# Single replacements in a minibinder against a bacterial DUF427 protein

The target is a DUF427 domain-containing protein from bacteria.

Target sequence: MPKAVWNDLVIADSDDTVVVEGNHYFPRAALRDDVLRDSGTHTFCPWKGTASYYTLEHDGRSSADAVWYYPDPKPEAEMVRDRVAFWKDVSVVD

The starting design is an 88-residue minibinder with this sequence: MTRRERRRLIRLLREIIFFIFHNFRELHNDVPPHVWADAYHFIRMLQADARRFPAYARRINRVIRLLRIYIRELERIAERQRRRRARQ

The two are predicted to dock like this:
């Protein structure tokens, strides 16, 4: 069962992940809300759409833009709708 | 080549150029893995389009060259991050 671990916390835990381009996309509902902060960072992908980001913050530690997601994916990327993916100091363990 | 196919191709080339320059501005010090995947994906798509639409091959190949330059820049950023973490 894939888990996303950050700052010694399990921040997402689900057996319902989708792997796209080698990245595990967890259901948004599996992501722990109390560590999230909004980010103004956006990146563009012509086939997936515009990615938005969350910053992780807990106990005075932060990781900027460590979570990405596509709130309005293009049709070819529908499989990532309502899902989040992780990078930087987030470990995805199976 | 149909009129619809031409419009799609021209829009795609514009969007890829925007992808390169916009994301380069946003991603100074660290690069998410989905941006890497996007860059490689577009090279494969454009190589296929250059074969399908020879009249546009020169313009398509110019955008492929921009993508390769962008990938080299992403590699430089990634190497800097590896060196910084190894020093810790």

The site on the target spans strands and loops. It includes a continuous stretch from Gly40 to Lys48, the aromatic residues Tyr53, Trp68, Tyr70 and Trp87, and the charged residues Glu21, Asp65, Lys74 and Lys88. The binder meets it with two helices and the loop between them.

Every structure and outcome described here comes from computational prediction, and no binding has been measured. Each mutant carries one replacement in the binder and is compared with the best design so far, from which it is made.

## P32W

Predicted affinity falls sharply with P32W. In the starting design, Pro32 lies in the binder's loop and rests against target Tyr53 and Trp87. With tryptophan there, the binder cannot be placed reliably on the target. Proline restricts the backbone and offers a compact ring to aromatic neighbours, so the replacement may disturb both the shape of the loop and its fit.

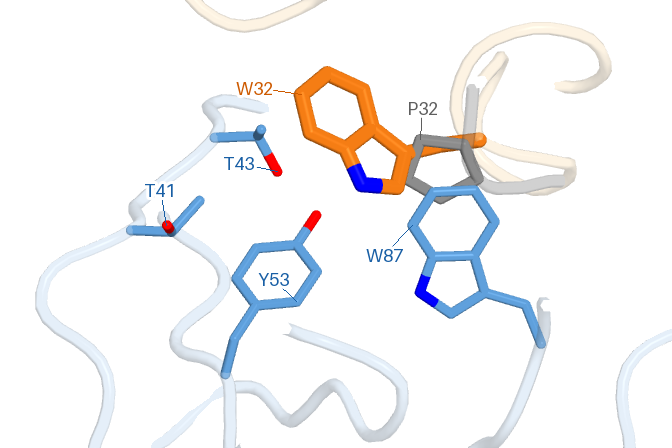
P32W is shown with target Thr41, Thr43, Tyr53 and Trp87, with the old side chain in gray, the new one in orange and the target residues in blue. Dashes in these pictures mark polar contacts in a single prediction; the description keeps to bonds found in a majority of the models.

## N23V

The N23V mutant is expected to be a much weaker binder. Asn23, in the binder's first helix, touches target Thr43 and forms a hydrogen bond to the backbone of target Phe44. The mutant yields no dependable model of the complex. Valine has no side-chain amide to make that bond, which is a likely cause, and its branched shape also suits helices poorly.

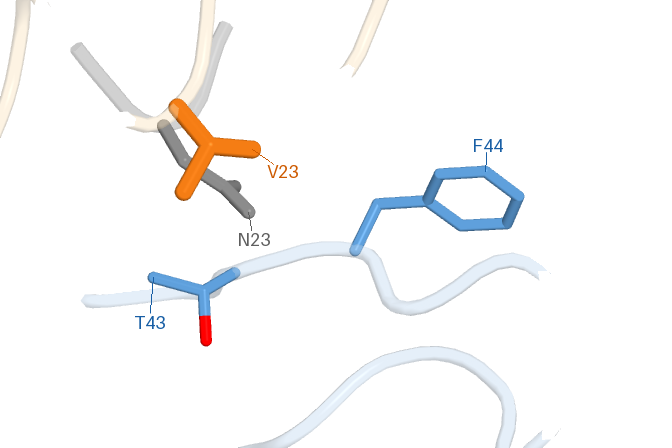
Binder replacement N23V appears beside target Thr43 and Phe44.

## P33N

P33N is computed to be strongly unfavorable. Pro33 begins the binder's second helix and contacts Asn23, Trp68 and Trp87 of the target, whereas the asparagine mutant has no well-defined binding arrangement. A polar amide is probably a poor substitute for a nonpolar ring against two tryptophans, and the start of the helix may also lose rigidity.

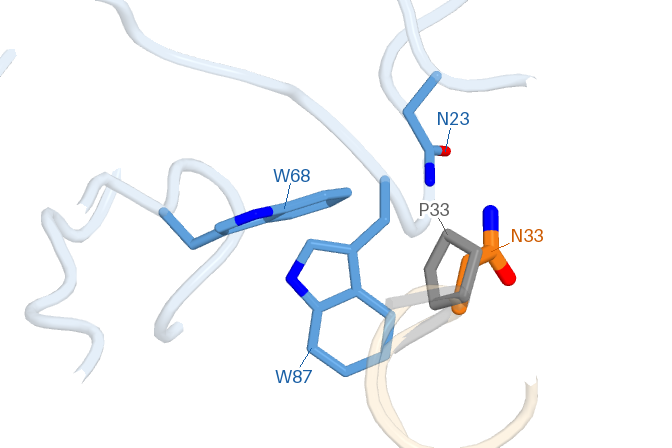
P33N is drawn with target Asn23, Trp68 and Trp87.

## A37Y

With A37Y, the design is predicted to bind more weakly. Ala37 in the binder's second helix lies against target Glu21, and tyrosine keeps that contact without finding another partner. The contacts alone do not explain the decline, although a rigid ring may be awkward to accommodate beside the glutamate.

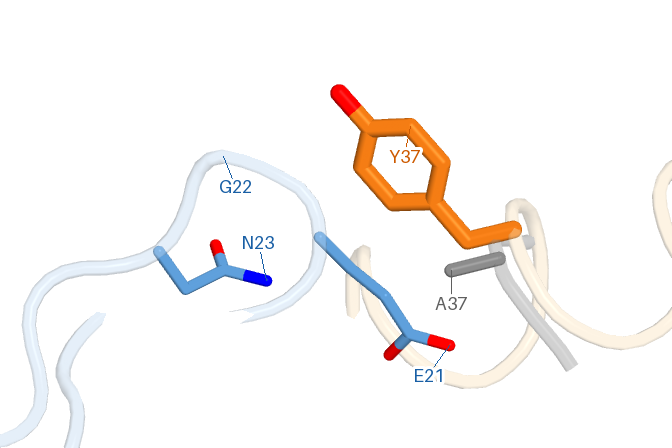
A37Y is seen next to target Glu21, Gly22 and Asn23.

## E26Y

E26Y causes a large fall in predicted affinity. Glu26, in the binder's first helix, only grazes target Thr41, His42 and Thr43, yet with tyrosine the placement of the whole binder becomes uncertain. One interpretation is that a slender, flexible side chain fits along this stretch of the target where an aromatic ring does not. Light contact is no guarantee that a position can vary freely.

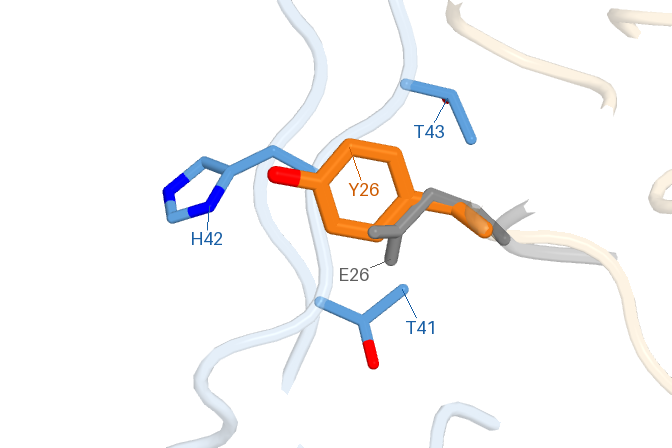
E26Y is shown alongside target Thr41, His42 and Thr43.

## D30G

Predicted affinity rises with D30G, and this mutant becomes the best design so far. Asp30 in the binder's loop leans on target Trp87, which glycine scarcely reaches. Nearby, binder Asn23, Glu26 and Asn29 gain contacts with target Phe44, His42 and Ala64, respectively, while binder Leu27 loses its contact with target Thr43.

Glycine allows backbone angles that other residues disfavor, so it may let the loop and the adjoining helix settle more closely onto the target. Gly30 is carried forward.

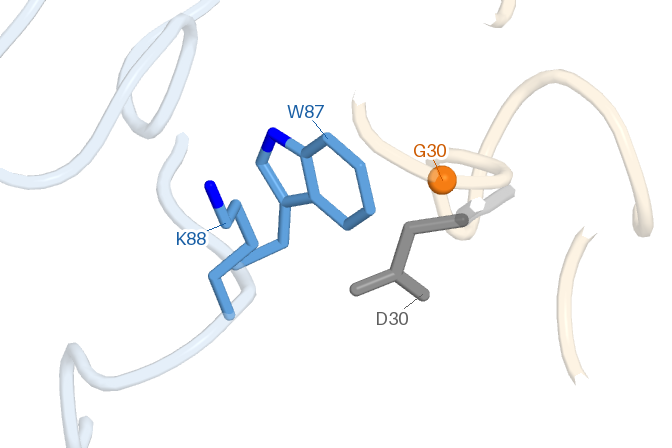
D30G appears with target Trp87 and Lys88.

## E26Q

E26Q leaves predicted affinity about the same and is not retained. In the best design so far, binder Glu26 lies against target His42 and hydrogen-bonds to its backbone. Glutamine does both as well, suggesting that length and hydrogen-bonding ability matter more here than negative charge.

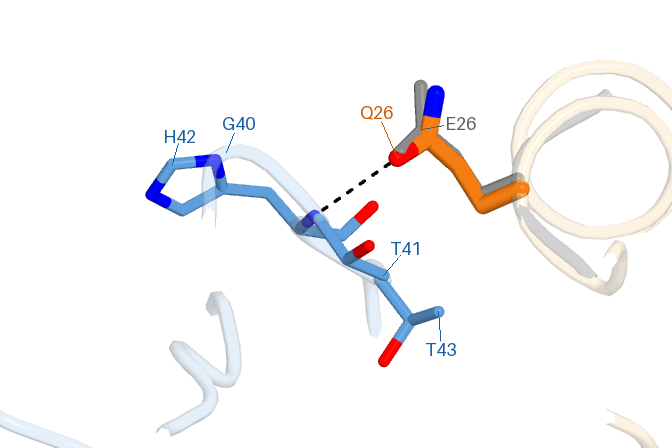
E26Q is drawn beside target Gly40, Thr41, His42 and Thr43.

## E26F

The E26F mutant is predicted to bind far more weakly. Phenylalanine touches target Thr41 and His42, but the hydrogen bond to the His42 backbone disappears, and binder Asn29 parts from target Ala64. Both aromatic replacements at this position are costly while glutamine is tolerated, which points to a preference for a flexible polar side chain.

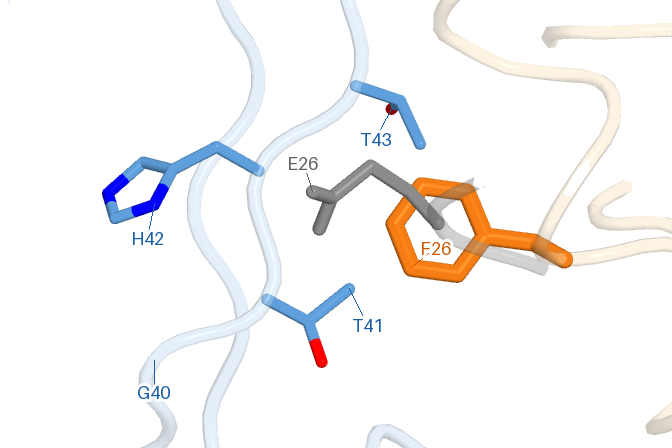
E26F is shown against the target stretch from Gly40 to Thr43.

## F19M

F19M is predicted to make the design bind far more tightly, and the mutant becomes the best design so far. Phe19 in the binder's first helix sits against target Phe44 and Pro46. Methionine keeps both partners, and the only other change is the loss of a packing contact between binder Asn23 and target Phe44.

These contacts do not account for so large a gain. Methionine is hydrophobic but narrower and more adaptable than phenylalanine, and it may fit the same surface with less strain. Met19 is carried forward with Gly30.

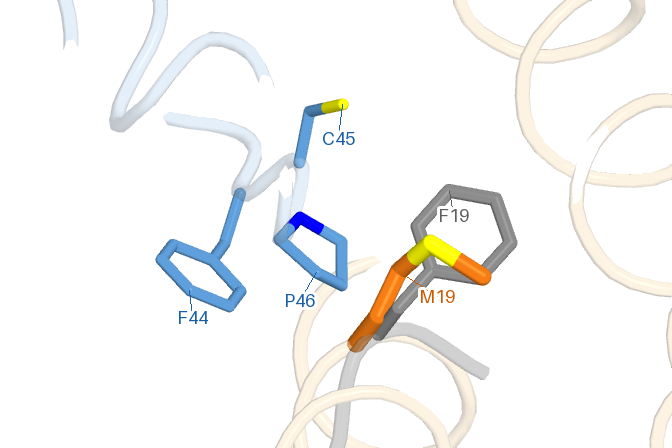
F19M is seen with target Phe44, Cys45 and Pro46.

## I16K

I16K is computed to be unfavorable. Ile16, in the binder's first helix, just brushes target Pro46, and lysine makes no consistent contact with the target. Binder Glu15 also loses its contact with target Phe44, while binder Leu27 regains one with target Thr43. Isoleucine may help complete the hydrophobic border around target Pro46, a role that a charged side chain would fill poorly.

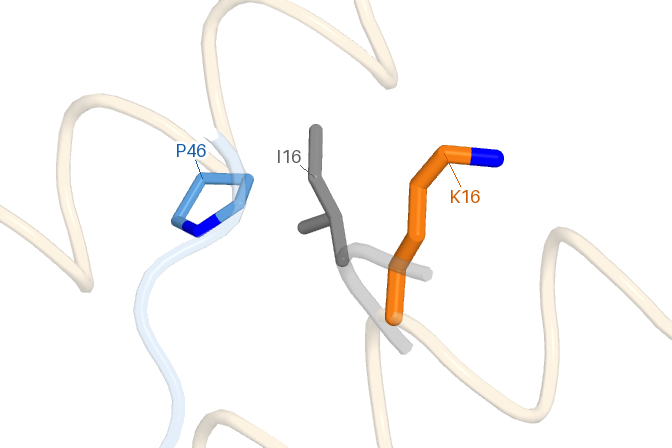
I16K is drawn near target Pro46.

## P32R

The P32R mutant is expected to be a far weaker binder. Arginine preserves the loop's contacts with target Tyr53 and Trp87, and adds a hydrogen bond to Tyr53 and a salt bridge to target Asp65. However, binder Glu26 gives up its packing and backbone hydrogen bond with target His42 for contacts with target Thr41 and Thr43, and binder Asn29 loses target Ala64.

Together with P32W, this suggests that proline holds the loop in a shape on which its neighbours depend. New polar bonds at one position need not repay a disturbance elsewhere.

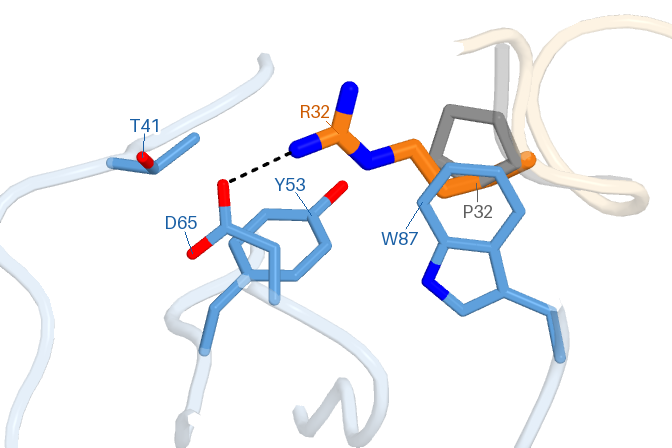
P32R appears among target Thr41, Tyr53, Asp65 and Trp87.

## H34Y

Predicted affinity falls steeply with H34Y. His34, in the binder's second helix, rests on target Trp68 and hydrogen-bonds to target Tyr53 and Tyr70. Tyrosine retains Trp68 and Tyr53 but bonds to target Thr43 in place of Tyr70. Farther along the helix, binder Ala37 loses target Glu21 and binder Phe42 loses target Trp47, although binder His22 and Leu27 gain contacts with target Thr43.

Histidine's small ring, with two nitrogens, seems well suited to linking the two target tyrosines. The longer side chain may push the second helix out of position.

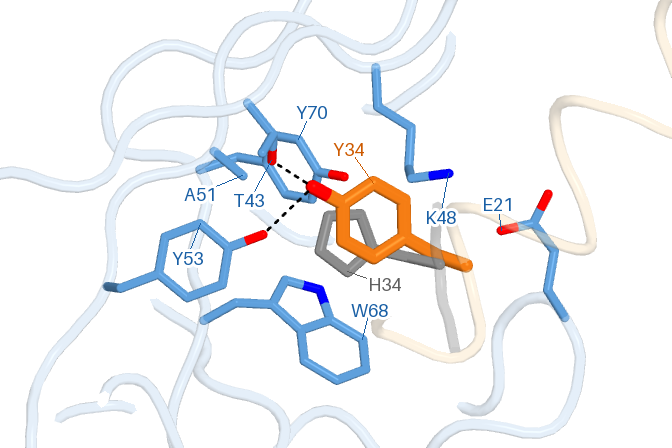
H34Y is shown with target residues including Thr43, Tyr53, Trp68 and Tyr70.

## N23M

With N23M, the design is predicted to bind more weakly. Methionine lies against target Thr43 and Phe44 but lacks the hydrogen bond that binder Asn23 makes to the Phe44 backbone. Two differently shaped nonpolar residues, valine and methionine, both lower predicted affinity here, supporting the inference that this bond is worth more than extra packing.

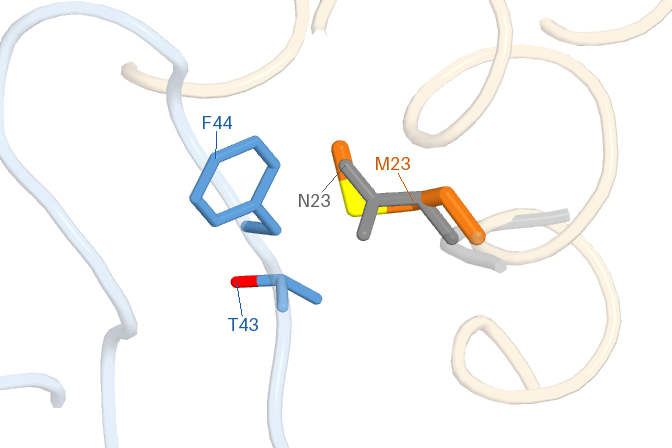
Binder replacement N23M is drawn with target Thr43 and Phe44.

## A37R

A37R is computed to be roughly neutral, so alanine stays. Arginine maintains the contact with target Glu21 and adds a hydrogen bond to its backbone, while binder Asn29 gains packing against target Asp65. The cost of ordering a long side chain may offset these additions. Since arginine is tolerated, size alone is unlikely to explain the result with tyrosine.

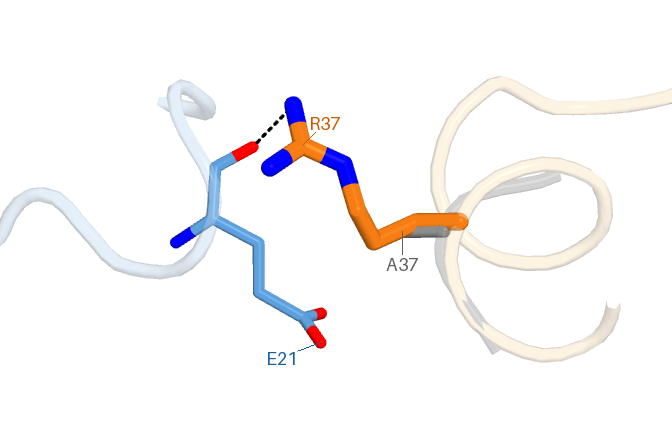
A37R is seen beside target Glu21.

## H22N

The H22N mutant is predicted to bind about as tightly as the best design so far and is not kept. His22 in the binder's first helix hydrogen-bonds to the backbone of target His42. Asparagine makes the same bond, and binder Leu27 picks up a contact with target Thr43. Either polar side chain appears able to serve.

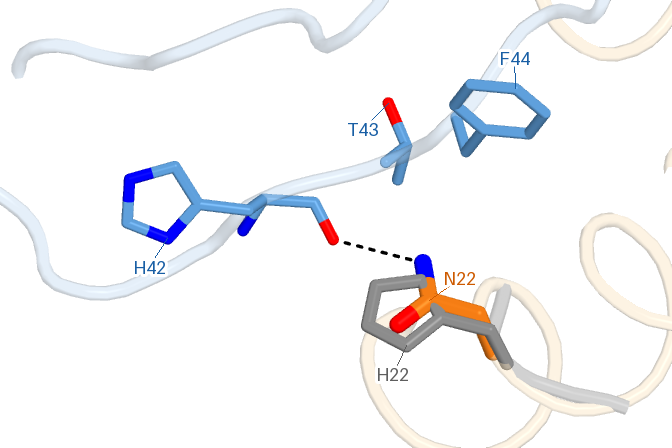
H22N appears next to target His42, Thr43 and Phe44.

## F42A

Predicted affinity is essentially unchanged by F42A, and phenylalanine is retained. Phe42 in the binder's second helix covers target Pro46 and Trp47, whereas alanine reaches only Trp47. Binder Asp38 and His41 gain contacts with that tryptophan, and binder Val35 gains one with target Thr43. The helix may compensate for the missing ring by bringing other residues closer.

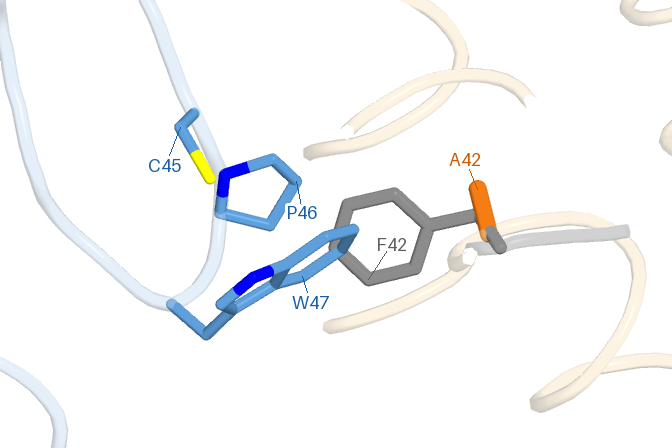
Binder replacement F42A is shown with target Cys45, Pro46 and Trp47.

## N29Q

N29Q has little effect on predicted affinity and is not carried forward. Asn29 in the binder's loop touches target Ala64 and hydrogen-bonds to target Asp65. The longer glutamine contacts target Ala64, Asp65 and Trp87, and its hydrogen bond goes to target Lys88 instead. Binder Arg11 also comes near the similarly charged target Lys74. Exchanging one hydrogen bond for another, with more packing but some repulsion, plausibly gives no net benefit.

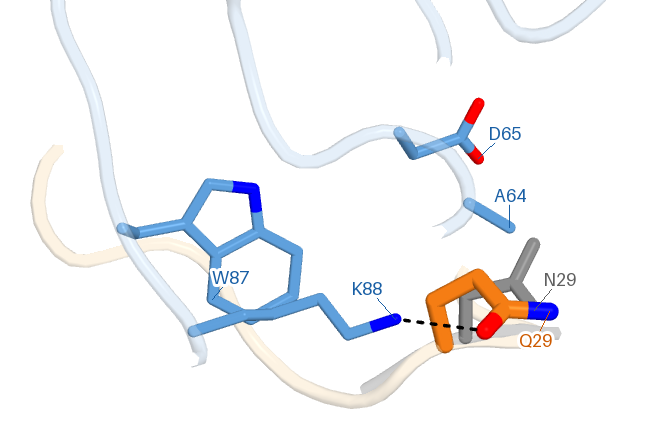
N29Q is drawn among target Ala64, Asp65, Trp87 and Lys88.

## E26Q

E26Q, now made with Met19 present in the binder, is again computed to be about neutral, and glutamate stays. Both side chains lie against target His42 and hydrogen-bond to its backbone. Agreement in two backgrounds strengthens the view that the charge is dispensable.

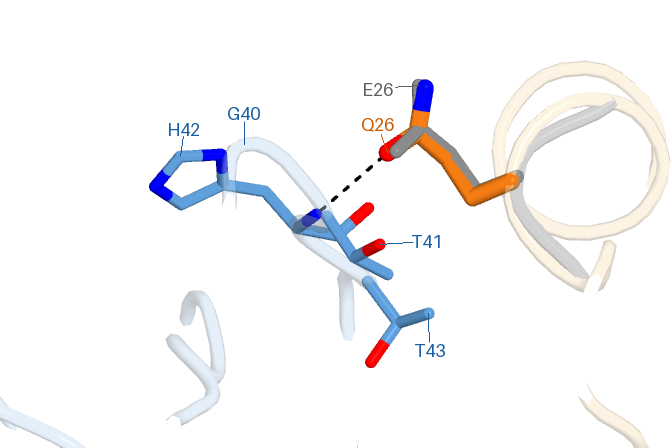
E26Q is shown with target Gly40, Thr41, His42 and Thr43.

## The final design and the target's preferences

The best design overall combines D30G and F19M. It is expected to be a much stronger binder than the starting design, and its interface is predicted with confidence.

Final sequence: MTRRERRRLIRLLREIIFMIFHNFRELHNGVPPHVWADAYHFIRMLQADARRFPAYARRINRVIRLLRIYIRELERIAERQRRRRARQ

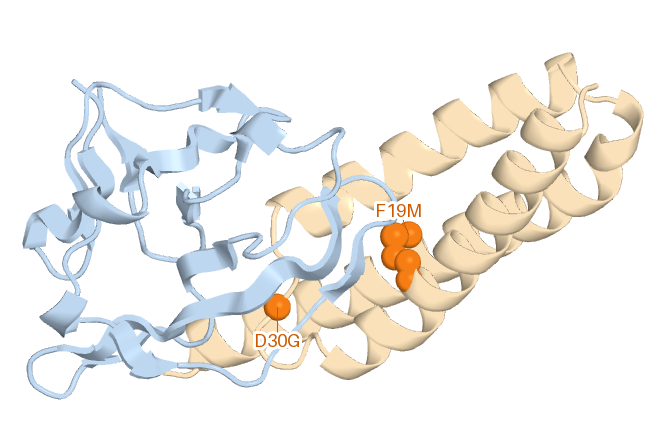
The whole final complex is shown with the target in pale blue, the binder in pale orange and the replacements F19M and D30G as orange spheres.

In the binder's first helix, the predictions favor hydrophobic side chains facing target Phe44 and Pro46. Phe18 and Met19 supply them, with methionine much preferred to phenylalanine at position 19 and isoleucine preferred to lysine at position 16. Binder Glu15 touches the same patch and pairs with target Lys74, though neither it nor Phe18 is varied here. Binder positions 22, 23 and 26 call for polar side chains that hydrogen-bond to the target backbone at His42 and Phe44: histidine or asparagine at 22, asparagine at 23, and glutamate or glutamine at 26.

Around the binder's loop, the predictions favor glycine over aspartate at 30, prolines at 32 and 33 against target Tyr53, Trp68 and Trp87, and histidine at 34 to link target Tyr53 and Tyr70. Binder Asp38, also not varied, forms a salt bridge with target Lys48. Binder positions 29, 37 and 42 are more forgiving, accepting glutamine, arginine and alanine, respectively.

The predictions disfavor replacing either proline, placing nonpolar residues at 23, and introducing aromatic rings at 26 or tyrosine at 34 or 37. Overall, they favor keeping the backbone hydrogen bonds and the close fit around the loop over adding contacts with larger side chains.